# Reading a minibinder's interface with an HNHc domain protein

A lysine stands out on one helix of the target, an HNHc domain containing protein, placing a positive charge among alanine and leucine neighbours. A 77-residue minibinder is modelled against this surface. All structures and outcomes here are computed, with no laboratory measurement behind them.

Target: MQRPKHSYVRSPTLLRNAREIPCQHCGADDGTVVAAHANWGGGRGRSIKADDNLIASLCFLCHAELDQGKNMSKIDRQAMWVAAHLKTCSKLILLGLWPDKVPISALMATGLISD

Starting binder: DFKEFLKLLDKLLDKATTSKSKMKIISFAAALAPYIAVKAGGKEHGTLEEVEKLVEEYMKEHPEFLEKMEKMAEELQ

The predicted pose of the binder on its target:
């Protein structure tokens, strides 16, 4: 990544739109869906918050399950989040709700698979 | 074609209930990442319009791509 300055993807519109679709893991449409950010690469040590284009629409229960990833294998956590992330991107794009300026990154999907 | 790809991807991931089946679909879709990186000068990202164009170019060069996705959907039923 060639970024000598701090530059992050930020899109309040994307985050709002991500709350407007059902949970992309379990399908719940119960008003609890949030835009769950990825916690990759020790994101706590790099920035306060991961980039906004690295989100998955997850209901409260699925988000809590993902956050309890210490009880899930690495592969299970990867599979859950990446699948939900891809479904989130696909759904928002098909609905016309992915903002034009927000980048879509296949590298992040590849990096998630490879770790 | 891009929207057709997205609809199939969503359908496949909907049917994939195990980590193994999810990872199979994710690995198949990840084939797009090296293609995008080569065409974008080392970046595996772009605007929606740019990614749409690149994915459609990939499917033109790999006509079996959507056919394989359809077969995977049949196997997951």
């Amino acid at each position: 990544m060639q970024r000598p300055k701090h530059s992050y993807v930020r899109s309040p519109t994307l985050l709002r739109n991500a709350r407007e679709i059902p949970c992309q893991h379990c399908g719940a449409d119960d008003g609890t869906v949030v835009a769950a950010h990825a916690n990759w690469g020790g994101g706590r040590g790099r920035s306060i918050k991961a980039d906004d284009n690295l989100i998955a629409s997850l209901c409260f229960l699925c988000h809590a399950e993902l956050d309890q990833g210490k009880n899930m294998s690495k592969i299970d956590r990867q599979a859950m989040w990446v699948a939900a992330h891809l479904k989130t991107c696909s759904k928002l794009i098909l609905l016309g709700l992915w903002p034009d300026k927000v980048p879509i990154s296949a590298l992040m999907a590849t990096g998630l698979i490879s770790d | 074609d891009f929207k057709e790809f997205l609809k199939l991807l969503d359908k496949l991931l909907d049917k994939a209930t195990t980590s193994k089946s999810k990872m199979k679909i994710i690995s198949f879709a990840a084939a797009l990442a090296p293609y995008i990186a080569v065409k974008a000068g080392g970046k595996e990202h772009g605007t929606l319009e740019e990614v749409e164009k690149l994915v459609e170019e990939y499917m033109k060069e790999h006509p079996e791509f959507l056919e394989k996705m359809e077969k995977m959907a049949e196997e997951l039923q």

Each design changes the baseline, meaning the best binder so far.

## Design 1

Problem: Would you expect tryptophan in place of the binder's Ile26 to destabilise the complex?

Solution: Yes, the complex is likely destabilised. From the binder's second helix, Ile26 packs against target Val82 and Ile113. Tryptophan keeps both and also reaches Leu86, Ala109 and Thr110, but its rigid ring may be too bulky to settle well. Isoleucine stays.

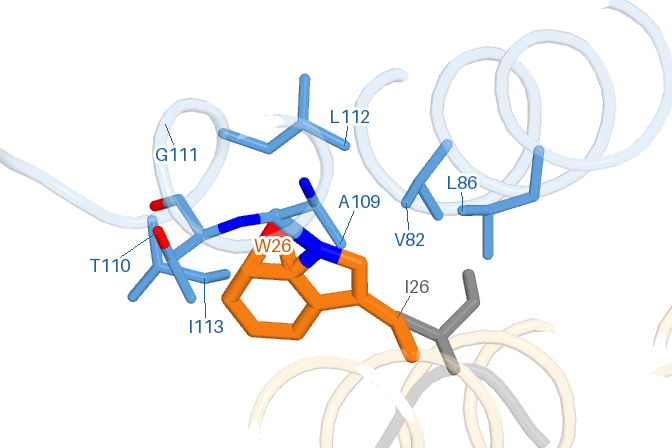
Tryptophan replacing Ile26 near target Val82, Leu86 and Ile113, with the old side chain gray, the new one orange and target residues blue. Throughout, dashed lines are the polar contacts of just the one model drawn; the discussion ignores those that don't recur across predictions.

## Design 2

Problem: Estimate whether tyrosine in place of binder Asp14, with arginine in place of Val51, improves, impairs or maintains binding.

Solution: The pair likely impairs binding severely. Asp14, in the first helix, forms a salt bridge with target Lys87, while Val51, in the third, rests against target Ile104. The variant cannot be placed reliably on the target. Losing a charge pair or crowding a nonpolar contact with arginine could each be responsible. Neither change is kept.

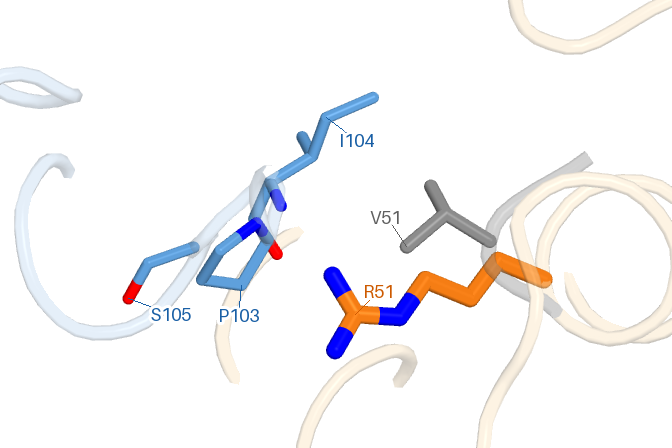
Arginine replacing Val51, laid onto the earlier design's pose beside target Pro103, Ile104 and Ser105.

## Design 3

Problem: Is isoleucine in place of binder Met23, with histidine in place of Thr47, deleterious to binding?

Solution: Yes, it is predicted to be highly deleterious. Met23, in the second helix, lies against target Ala79, and loop residue Thr47 only grazes target Asp100. The variant has no dependable binding arrangement. Branched isoleucine may fit poorly where flexible methionine sits, though the histidine cannot be cleared of blame. Both are dropped.

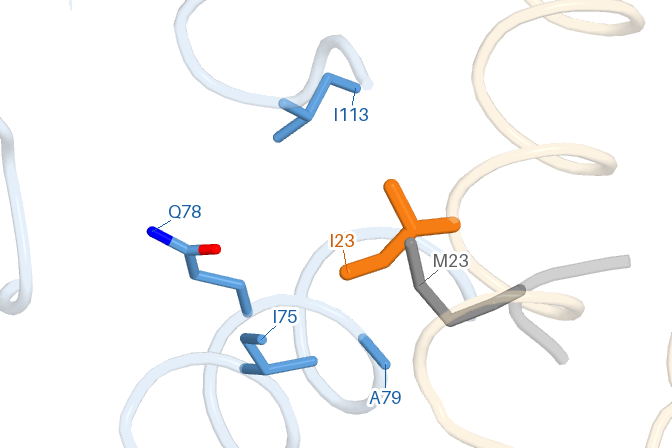
Isoleucine replacing Met23 near target Ile75, Gln78, Ala79 and Ile113.

## Design 4

Problem: Would a binder with arginine in place of Thr47 be preferred over the baseline?

Solution: No, neither is predicted to bind better. Threonine brushes target Asp100, and arginine brushes Asp100 and Pro103. Despite the opposite charges, no salt bridge appears. The baseline stands.

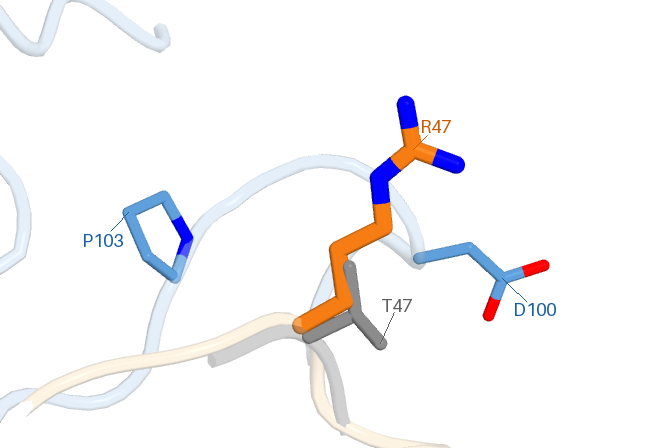
Arginine replacing Thr47 near target Asp100 and Pro103.

## Design 5

Problem: Sort leucine in place of binder Ala73 into one of three bins: stronger binder, weaker binder or no change.

Solution: It is a predicted stronger binder. Neither residue at this fourth-helix position makes a lasting contact with the target, so the contacts do not explain the gain. Leucine might improve the binder's internal packing. Leu73 joins the baseline.

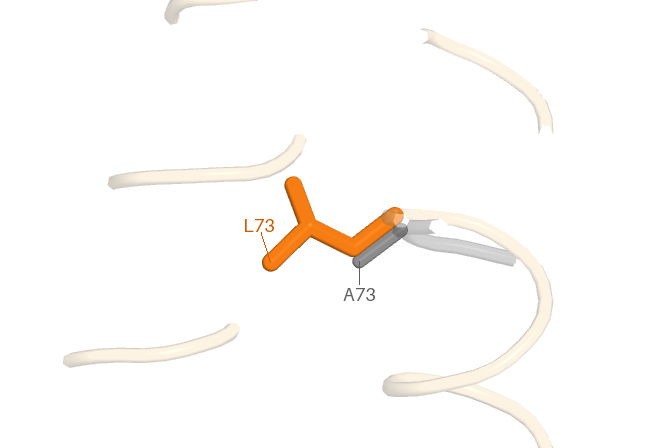
Leucine replacing Ala73, with no target residue close enough to be drawn.

## Design 6

Problem: What is the binding verdict on isoleucine in place of binder Asp10, with phenylalanine in place of Ala37?

Solution: The prediction is indifferent, with no real change. In this baseline, first-helix Asp10 forms salt bridges with target Lys87 and Lys91. Isoleucine instead packs against Ser90 and Lys91, perhaps making up for the lost charge pairs. In the second helix, Phe37 reaches target Leu107, whereas alanine has no steady partner. Neither change is adopted.

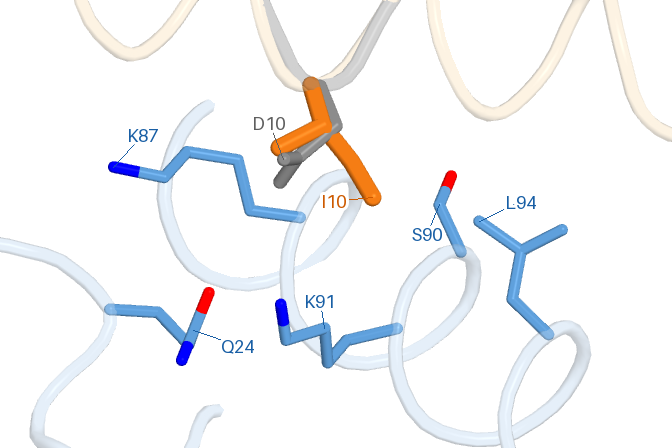
Isoleucine replacing Asp10 near target Lys87, Ser90, Lys91 and Leu94.

## Design 7

Problem: Would you expect phenylalanine in place of binder Ala37, on its own, to destabilise the complex?

Solution: No, stability likely stays the same. This time the ring, like alanine, finds no consistent target contact, and binder Ala33 loses its contact with target Thr110. Since the outcome matches Design 6, the isoleucine there also seems roughly neutral. Ala37 stays.

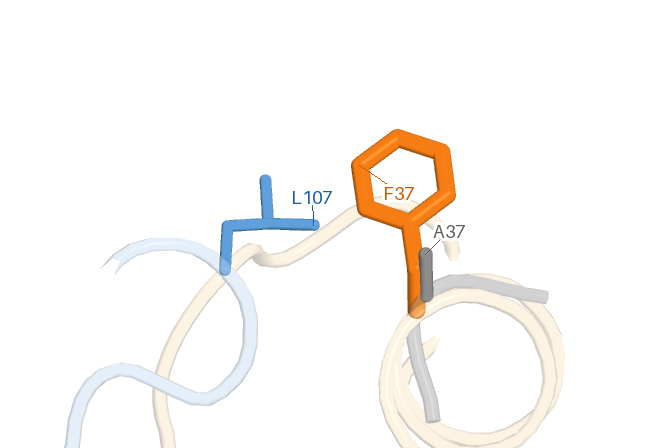
Phenylalanine replacing Ala37 near target Leu107.

## Design 8

Problem: Estimate the effect on binding of valine in place of binder Ser19, together with valine in place of Ile26.

Solution: The pair likely impairs binding. Ser19, in the second helix, hydrogen-bonds to target Asp76. Valine packs against Asp76 and Ala79 but has no hydroxyl to make that bond. At position 26, target Val82 remains a partner while Thr110 and Ile113 replace Gly111. Binder Ala30 also takes over Ala33's contact with Thr110. The missing hydrogen bond, the shorter side chain at 26, or both could explain the decline. Neither valine is kept.

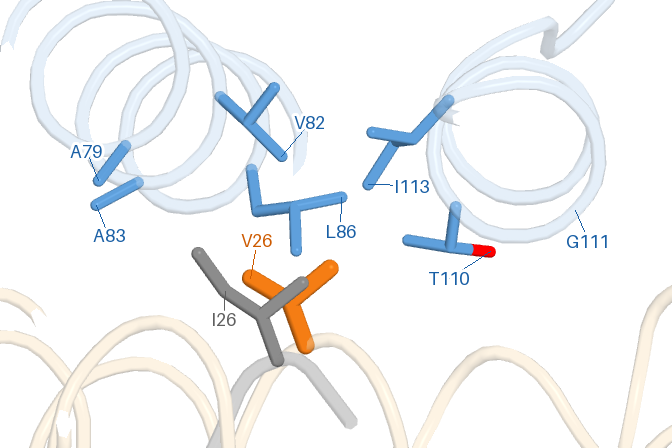
Valine replacing Ile26 near target Val82, Thr110, Gly111 and Ile113.

## Design 9

Problem: Is tyrosine in place of binder His45 deleterious to binding?

Solution: No, it is predicted to be neutral. This loop histidine lies against target Pro103 and Ser105, while tyrosine retains only Pro103. Either flat ring can plausibly rest on the proline. His45 stays.

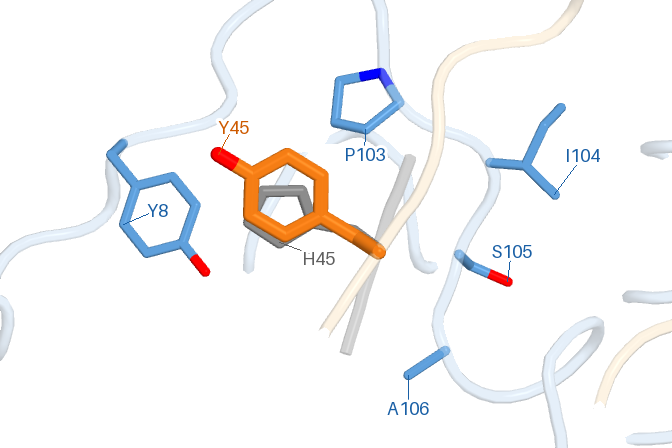
Tyrosine replacing His45 near target Pro103, Ile104 and Ser105.

## Design 10

Problem: Would a binder with leucine in place of Lys22 be preferred over the baseline?

Solution: No, the baseline is predicted to bind better. From the second helix, Lys22 packs against target Ala79 and Ala83, but leucine touches only Ala83. Binder Asp10 also loses its salt bridge to target Lys87, and binder Ala33 separates from target Thr110. Lysine's long hydrocarbon stem may span this surface better than a shorter, branched side chain. Lys22 stays.

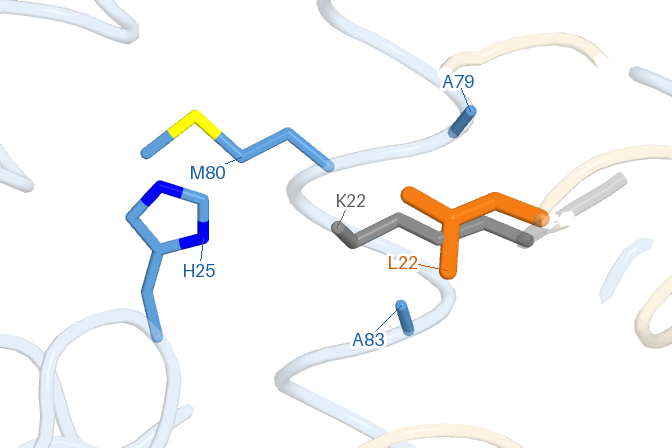
Leucine replacing Lys22 near target Ala79, Met80 and Ala83.

## Design 11

Problem: Is a binder with tyrosine in place of His45 and serine in place of Thr47 stronger, weaker or unchanged?

Solution: No change is predicted. Tyrosine here keeps histidine's contacts with target Pro103 and Ser105 and adds Met108. Serine, like threonine, only skims target Asp100. The extra reach brings no evident benefit, and the baseline stands.

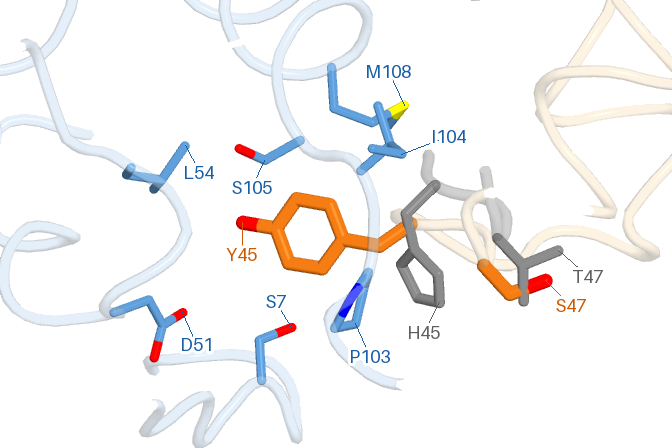
Tyrosine replacing His45 and serine replacing Thr47 near target Pro103, Ser105 and Met108.

## Design 12

Problem: What is the binding verdict on isoleucine in place of binder Asp10, with isoleucine in place of Ala29?

Solution: It is favorable, with stronger binding predicted. Ile10 again trades salt bridges to target Lys87 and Lys91 for packing against Ser90 and Lys91. In the second helix, Ala29 grazes target Thr110, whereas Ile29 grazes Leu107. Binder Lys22, Ile26 and Leu32 gain contacts with target Met80, Thr110 and Leu107 respectively, while Ala33 loses Thr110.

The second helix may be seating more snugly. Ile10's apparent neutrality earlier hints at a role for Ile29, but neither change is tested alone, so the credit belongs to the pair. Both join the baseline.

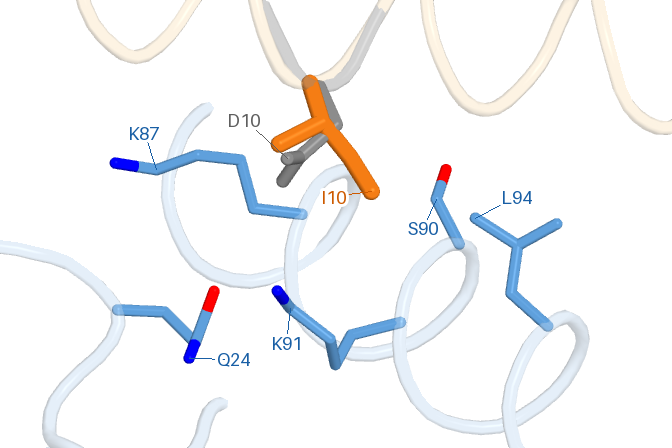
Isoleucine replacing Asp10 beside target Lys87, Ser90 and Lys91.

## Design 13

Problem: Would you expect arginine in place of binder Lys3 to destabilise the complex?

Solution: No, stability likely stays the same. Both long side chains pack against target Leu94 from the start of the first helix. Arginine adds a hydrogen bond to Leu94's backbone, while binder Lys22 loses target Met80. A bond at the interface's edge may be worth little in competition with water. Lys3 stays.

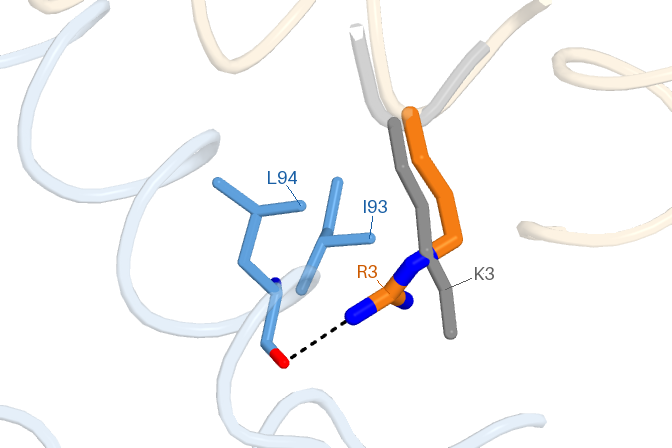
Arginine replacing Lys3 near target Ile93 and Leu94.

## Design 14

Problem: Estimate whether tyrosine in place of binder His45 improves, impairs or maintains binding in the current baseline.

Solution: It likely maintains binding. As in Design 9, the ring keeps target Pro103 and lets go of Ser105, suggesting that the serine contact matters little. Histidine remains.

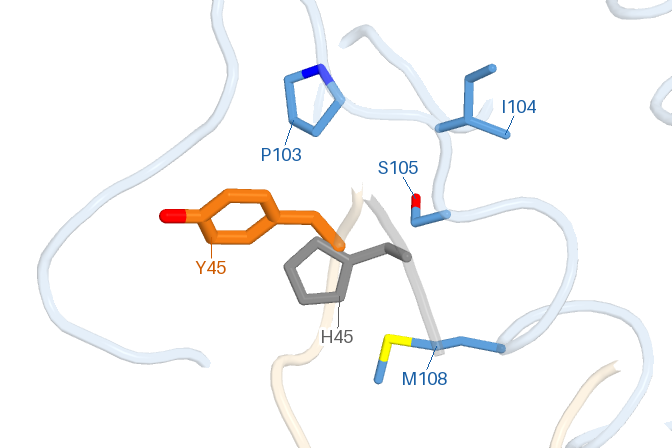
Tyrosine replacing His45 near target Pro103, Ser105 and Met108.

## Design 15

Problem: Is phenylalanine in place of binder Leu48 deleterious to binding?

Solution: Yes, it is predicted to be deleterious. Both residues pack from the third helix against target Ile93 and Ile104, and elsewhere binder Lys22 loses target Met80. That loss also occurs in the neutral Design 13, so the contacts leave the decline unexplained. A broad ring may fit the two isoleucines less well. Leu48 stays.

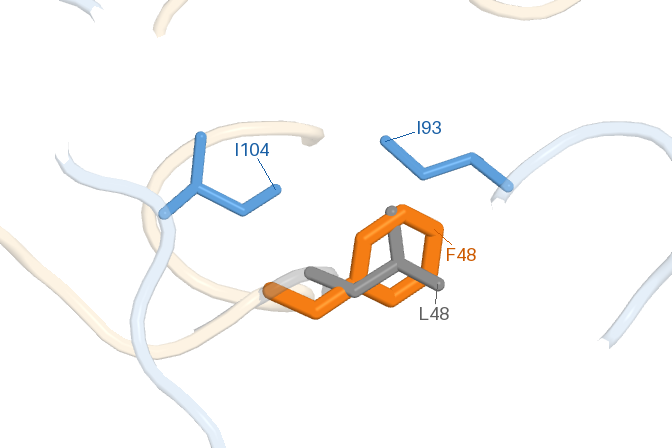
Phenylalanine replacing Leu48 beside target Ile93 and Ile104.

## Design 16

Problem: Would a binder with arginine in place of Thr47 be preferred over the current baseline?

Solution: No, neither is expected to bind better. Threonine lightly touches target Asp100 and Ile104, while arginine skims Asp100, Lys101 and Pro103. Again no salt bridge forms, and Thr47 stays.

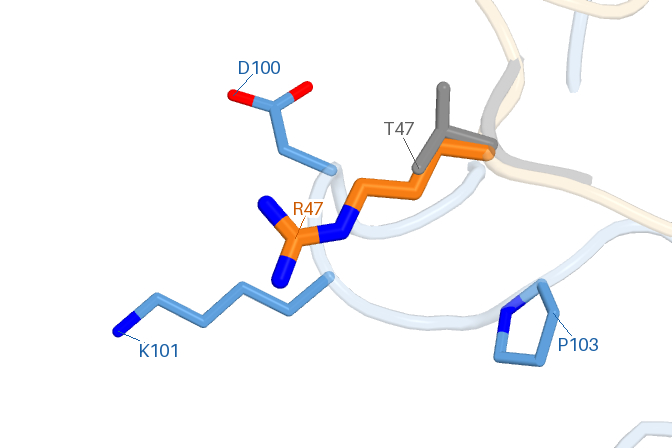
Arginine replacing Thr47 near target Asp100, Lys101 and Pro103.

## What this target wants

The best overall is Design 12, with isoleucine in place of Asp10 and Ala29 and leucine in place of Ala73. It is predicted to bind better than the starting binder, with a confidently modelled interface.

Final binder: DFKEFLKLLIKLLDKATTSKSKMKIISFIAALAPYIAVKAGGKEHGTLEEVEKLVEEYMKEHPEFLEKMEKMLEELQ

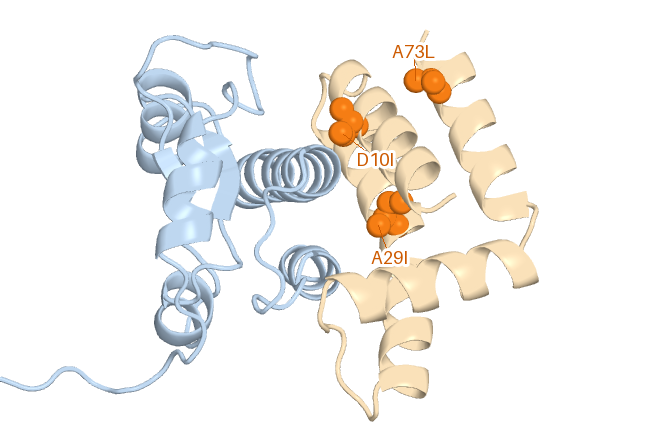
The final complex, with the target pale blue, the binder pale orange and the side chains that differ from the start as orange spheres.

The predictions favor mostly aliphatic packing with a few polar anchors. Binder Leu6, Ile10 and Leu13 cover the target helix from Ala83 to Leu94, while Met23 and Ile26 meet Ala79, Val82, Thr110 and Ile113. Binder Leu32 and Ile36 cover target Leu107, and Leu48 and Val51 rest on Ile104. Lysine is favored over leucine at binder position 22, plausibly for its reach.

The polar anchors are binder Asp14 with target Lys87, binder Ser19 with target Asp76, and binder Gly46's backbone bond to target Ile104. Keeping them is prudent, although none is tested alone. The salt bridges from binder position 10 appear dispensable.

The predictions favor retaining Leu73 and the Ile10–Ile29 pair, and show no gain from arginine at binder positions 3 or 47, phenylalanine at 37 or tyrosine at 45. They argue against tryptophan at 26, phenylalanine at 48 and valines at both 19 and 26, and most strongly against Tyr14 with Arg51 or Ile23 with His47.